# Antibody substitutions against a rubredoxin-like domain

The target is a rubredoxin-like domain-containing protein from Lachnospiraceae, possibly a single domain of it: MTGNEVLIKTPEEAIETIKSNMPTSGYQMLRESLDMAITALEEIPQYWAIGTVEECREAAENQIPKTPDYEGDGYADGHMVYDTWICPNCGEYYEVDHDDYRYCPNCGQALDHVI

Starting antibody Fv, with the heavy chain (HC) and light chain (LC) each numbered sequentially: VH: QVQLTESGPGLVAPSQSLSITCTVSGFSLTRISVHWVRQPPGKGLEWLVVITRKGSEYYNSALKSRLSISKDNSKSQVFLKMNSLQTDDTAMYYCARSPTMGYWGQGTTLTVSS VL: DIELTQSPATLSVTPGDSVSLSCRASQSVDIYLHWYQQKSHESPRLLIKYAKVLESGIPSRFSGSGSGTDFTLSINSVETEDFGMYFCQQAYNLPPTFGGGTKLEIK

All structures and binding changes here are predicted by a computational model, not measured.

## Variant 1

Q: What does HC R31→S + HC S98→V do?

A: The ranking is essentially unchanged, and the starting design remains the parent sequence. In CDR-H1, serine still rests against target Y93 but loses the backbone hydrogen bond to it. In CDR-H3, valine has no hydroxyl to bond with target E71. LC Y50 also loses its bond to the target Y70 backbone. The contacts do not explain why these losses are tolerated.

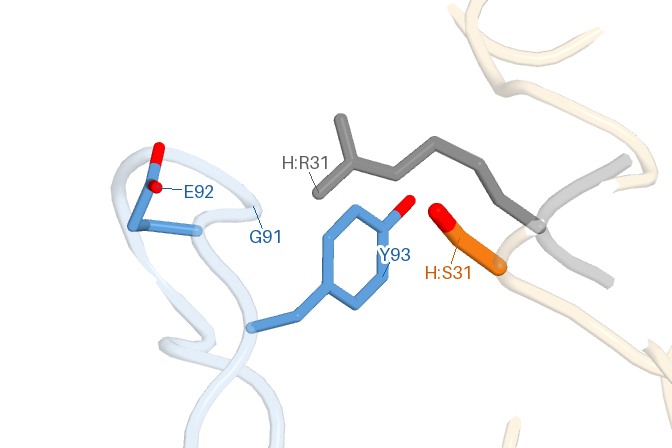
HC R31→S near target G91, E92 and Y93, with the old side chain gray, the new one orange and target residues blue. In every panel, a dashed line is a polar contact in that particular model; a bond that most other predictions lack is treated as absent in the text.

## Variant 2

Q: How does HC R31→S + LC V53→T fare?

A: It ranks lower and is set aside. In the parent sequence, HC R31 meets target Y93, and LC V53 in CDR-L2 lies against target T67. The variant cannot be placed reliably on the target, so its new contacts are unknown.

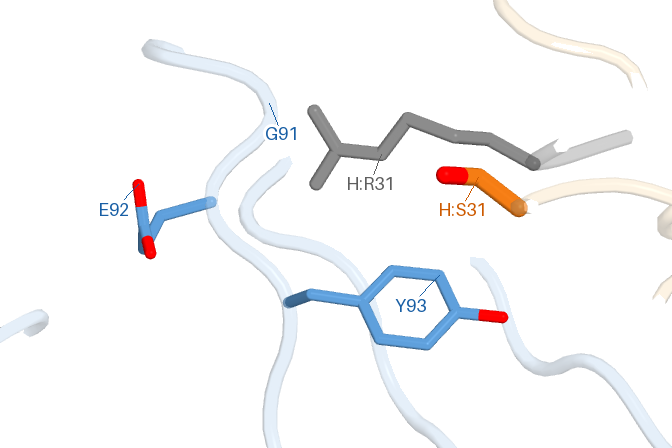
HC R31→S beside target G91, E92 and Y93.

## Variant 3

Q: What follows from LC L94→E in CDR-L3?

A: Predicted affinity increases, and this becomes the parent sequence. Like leucine, glutamate sits against target Y75 and shares a backbone hydrogen bond with target G78. These unchanged contacts do not explain the gain, though a charged tip might suit a partly exposed position.

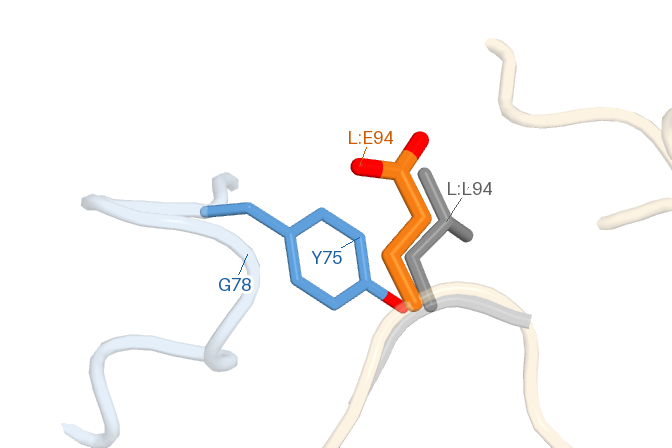
LC L94→E with target Y75 and G78.

## Variant 4

Q: What happens with HC S56→V + HC Y58→R in CDR-H2?

A: The pair comes out behind in the prediction and is dropped. Valine only grazes target D73, to which serine hydrogen-bonds. Arginine keeps tyrosine's contact with target Y75 but loses its bond to the target D73 backbone. Removing these hydroxyl groups plausibly loosens the hold on this target loop.

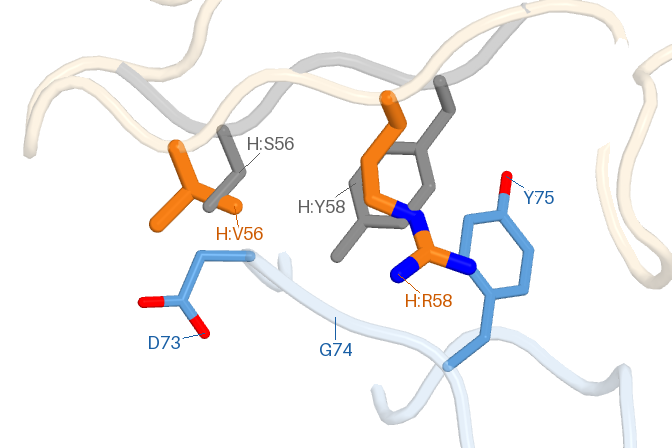
HC S56→V + HC Y58→R near target D73, G74 and Y75.

## Variant 5

Q: Where does HC S98→G + LC E94→F rank?

A: It ranks far lower, so the parent sequence stays. Glycine gives up the hydrogen bond to target E71, phenylalanine keeps the contacts with target Y75 and G78, and HC P99 newly touches target Y70. Variant 1 tolerates losing the same E71 bond, so glycine's flexibility or the removal of glutamate may matter more.

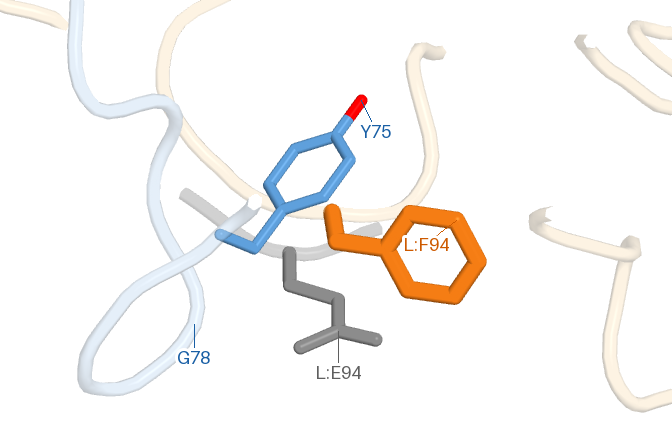
LC E94→F with target Y75 and G78.

## Variant 6

Q: What is the effect of HC S98→Y + LC I31→Q?

A: Predicted affinity decreases, and neither substitution is kept. Tyrosine finds no stable partner to replace serine's bond to target E71. In CDR-L1, glutamine trades nonpolar contact with target V114 for a hydrogen bond to its backbone. HC R53 gains contact with target D73, while HC R31 loses its backbone bond to target Y93. Either substitution could be responsible.

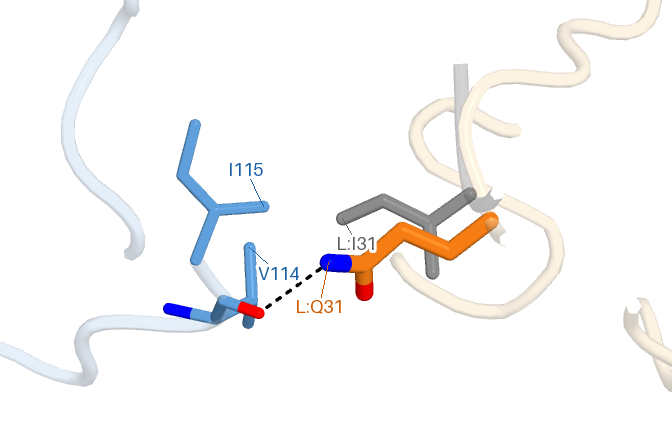
LC I31→Q near target V114 and I115.

## Variant 7

Q: How does HC T52→R + LC Y92→R compare with the parent sequence?

A: It ranks lower and is discarded. In CDR-H2, HC R52 forms a salt bridge with target E71 but gives up threonine's hydrogen bond and packing with target D73. In CDR-L3, LC R92 keeps the contacts with target H79 and M80 and adds a hydrogen bond to H79. Among other shifts, HC R31 loses its backbone bond to target Y93. The new polar contacts apparently do not repay what is displaced.

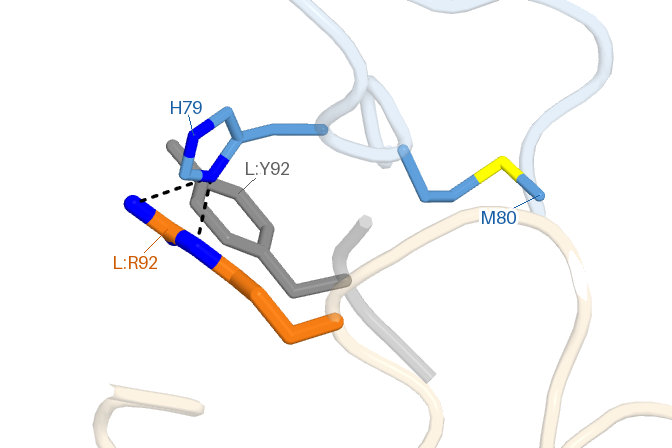
LC Y92→R beside target H79 and M80.

## Variant 8

Q: What comes of LC I31→Y + LC Y50→L?

A: It falls far behind in the prediction and is not adopted. In the parent sequence, both residues touch target V114, and LC Y50 in CDR-L2 also lies against target Y70 and bonds to its backbone. Leucine's side chain cannot make that bond, but with no dependable structure for the variant, this explanation is tentative.

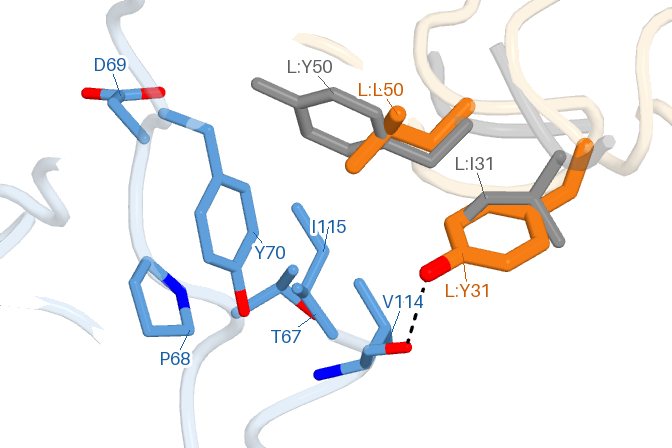
LC I31→Y + LC Y50→L near target T67, Y70, V114 and I115.

## Variant 9

Q: What does HC R53→Y do in CDR-H2?

A: Predicted affinity decreases, so arginine stays. Tyrosine spreads across target E71, G72 and D73 and hydrogen-bonds to target D83, replacing arginine's bond to target T84. Positive charge may suit this acidic patch better than a broader aromatic contact does.

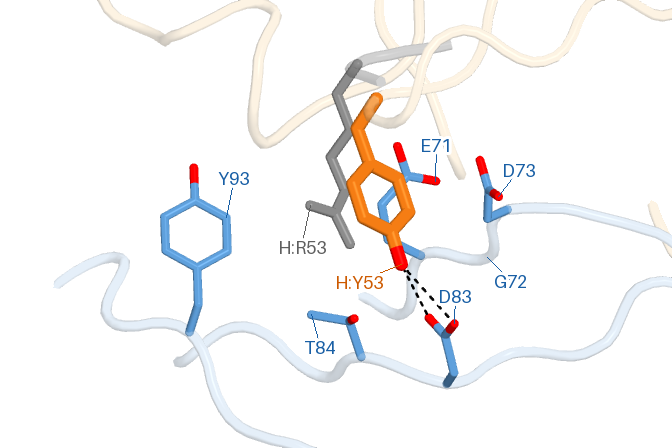
HC R53→Y among target E71, G72, D73, D83 and T84.

## Variant 10

Q: How does HC P99→W + LC P96→L turn out?

A: It comes out ahead in the prediction, and both substitutions join the parent sequence. In CDR-H3, proline touches target D69, whereas tryptophan lies against target E71, M80 and Y82 and hydrogen-bonds to E71. In CDR-L3, leucine loses proline's faint contact with target Y75.

HC R97 gains a salt bridge with target D69, and HC S56 and Y58 add contacts with target D73, although HC R31 loses its backbone bond to target Y93. The large ring is a plausible source of the gain, but neither substitution is tested alone.

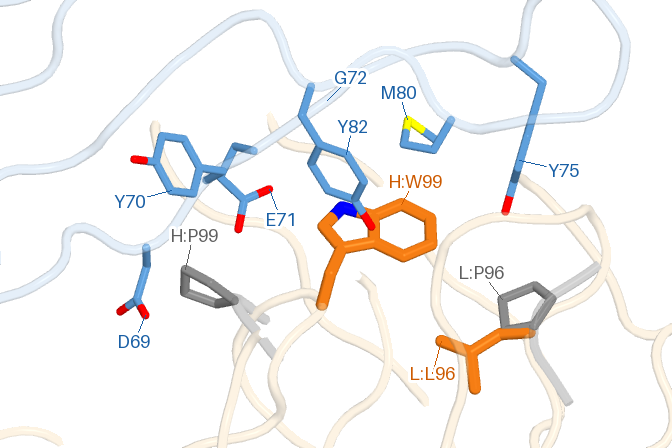
HC P99→W + LC P96→L with target D69, E71, Y75, M80 and Y82.

## Variant 11

Q: What is the result of LC Y50→E?

A: Predicted affinity decreases sharply, and tyrosine is retained. Glutamate still touches target V114 but loses the packing with target T67 and Y70 and the bond to the Y70 backbone. Some contacts from LC K49, HC S56 and HC Y58 also disappear. The site appears to favor a broad ring, and an acid near target D69 may add repulsion.

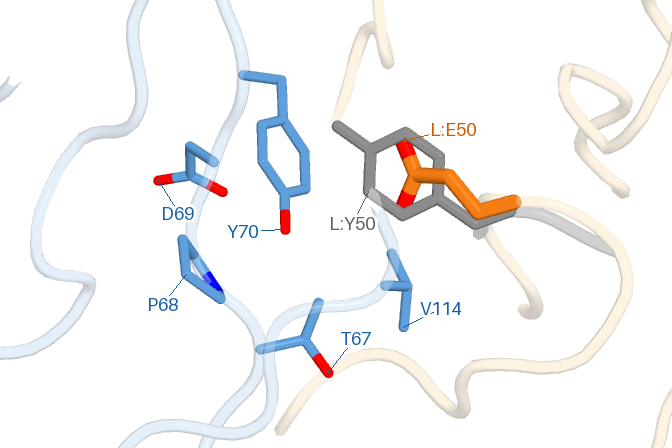
LC Y50→E near target T67, D69, Y70 and V114.

## Variant 12

Q: Where does HC S56→K + LC A91→N land?

A: It ranks lower and is left out. Lysine keeps the bond to the target D73 backbone and adds packing there. Asparagine, in CDR-L3, keeps the backbone bond to target Y82 and also bonds through its side chain. These added contacts leave the decline unexplained.

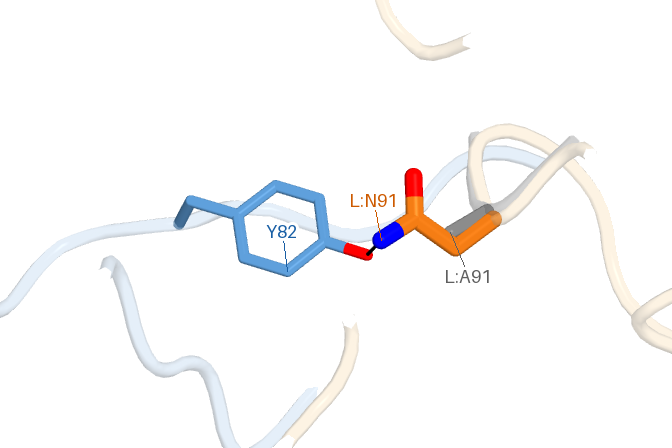
LC A91→N beside target Y82.

## Variant 13

Q: What happens with HC T52→Q + HC R53→H?

A: The pair comes out far behind in the prediction and is dropped. Glutamine still touches target D73, but its hydrogen bond goes to the target G72 backbone. Histidine loses the bond to target T84 and only brushes target E71 and G72. HC K54 and S56 also lose contacts with target D73, suggesting a wider disturbance of CDR-H2.

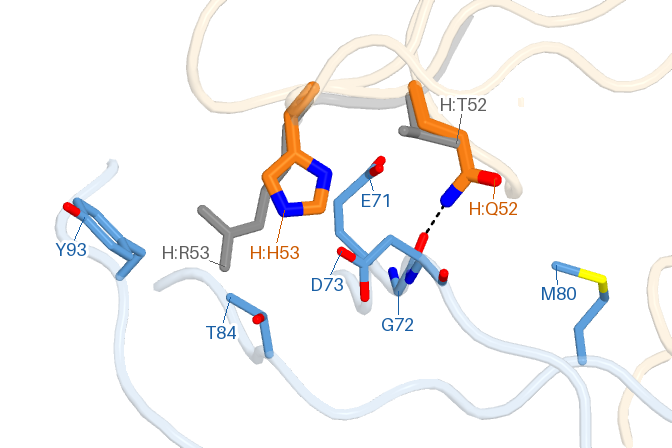
HC T52→Q + HC R53→H near target E71, G72, D73 and T84.

## Variant 14

Q: How does HC S33→Y + HC Y58→F fare?

A: It ranks far lower, leaving the parent sequence unchanged. HC S33 in CDR-H1 bonds to target E71 through both backbone and side chain. HC Y58 lies along target D73, G74 and Y75 and bonds to the D73 backbone, which phenylalanine's ring cannot do. No trustworthy structure emerges to show the new contacts.

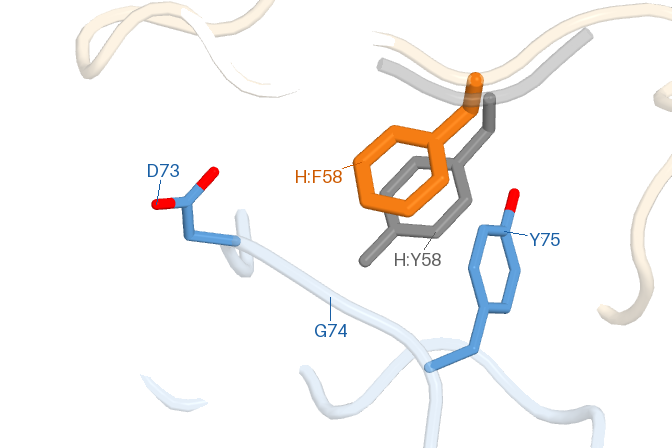
HC Y58→F with target D73, G74 and Y75.

## Variant 15

Q: What does HC S33→Y do alone?

A: Predicted affinity decreases steeply, so serine stays. The complex again cannot be modelled with confidence. Tyrosine is probably too bulky for the spot where serine bonds to target E71. This substitution could account for variant 14, leaving the effect of HC Y58→F unknown.

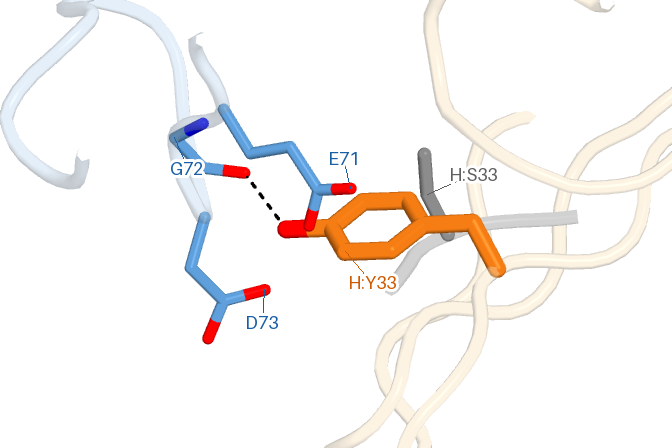
HC S33→Y near target E71, G72 and D73.

## Variant 16

Q: What about HC T52→R by itself?

A: It ranks far lower and is not kept. Arginine touches target D73 without threonine's hydrogen bond, and HC S56 and Y58 lose their bonds to that residue's backbone. New links from HC R53 to target D83 and from LC E94 to target Y75 do not compensate. Together with variants 7 and 13, this suggests that longer side chains here upset the bonding around target D73.

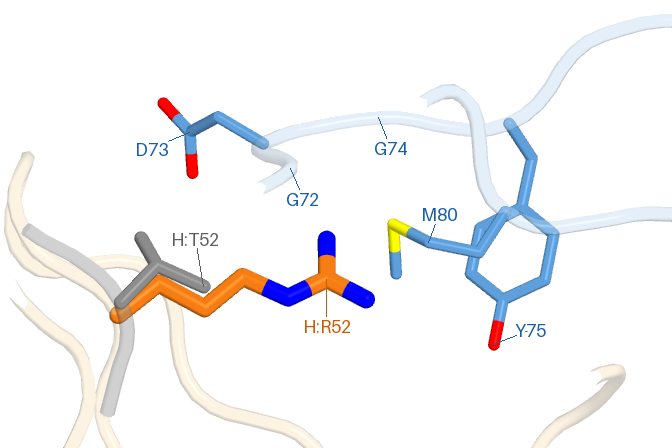
HC T52→R among target G72, D73, G74, Y75 and M80.

## Variant 17

Q: What follows from HC W99→F + LC Y32→F?

A: Predicted affinity increases, and both substitutions are kept. HC F99 retains the packing with target E71, M80 and Y82 without tryptophan's hydrogen bond. In CDR-L1, LC F32 meets target Y82 and I115 as tyrosine does. A plain ring seems sufficient at both sites, but the contacts do not reveal which substitution helps or why.

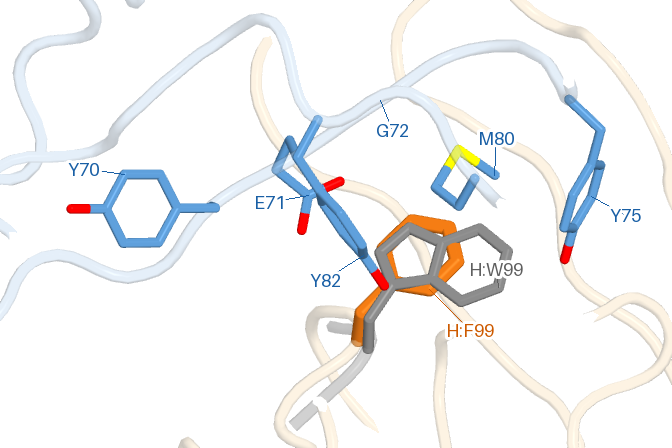
HC W99→F with target E71, M80 and Y82.

## The resulting design

The best design carries HC P99→F + LC Y32→F + LC L94→E + LC P96→L and ranks far higher than the start, with a confidently predicted interface.

Its sequence: VH: QVQLTESGPGLVAPSQSLSITCTVSGFSLTRISVHWVRQPPGKGLEWLVVITRKGSEYYNSALKSRLSISKDNSKSQVFLKMNSLQTDDTAMYYCARSFTMGYWGQGTTLTVSS VL: DIELTQSPATLSVTPGDSVSLSCRASQSVDIFLHWYQQKSHESPRLLIKYAKVLESGIPSRFSGSGSGTDFTLSINSVETEDFGMYFCQQAYNEPLTFGGGTKLEIK

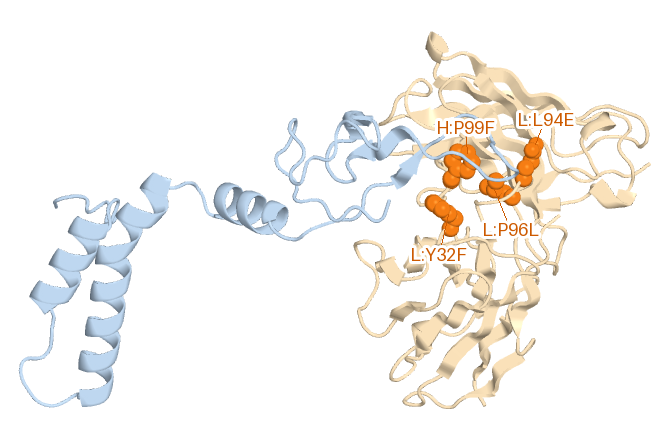
The whole final complex, with the target pale blue, the binder pale orange and side chains that differ from the start as orange spheres.

## What this target wants from a binder

The predictions favor small hydroxyl side chains facing the target's acids: HC S33 at target E71, and HC T52 at target D73, supported by HC S56 and the larger HC Y58. HC S98 also bonds to target E71, though one variant does without it at no net cost. Basic residues complement this surface, with HC R53 pairing with target D73, HC R31 with target E92, and HC R97 and LC K49 with target D69.

Aromatic rings are favored at LC 50, where tyrosine spans target T67, Y70 and V114, and probably at HC 99, against target M80 and Y82. Phenylalanine at HC 99 and LC 32 and leucine at LC 96 are supported only by paired substitutions, while glutamate at LC 94 improves the prediction alone.

The predictions argue against bulk at HC 33 or HC 52, tyrosine in place of HC R53, and removing the ring of LC Y50. They also caution against counting on added contacts, since several variants gain a hydrogen bond or salt bridge and still rank lower.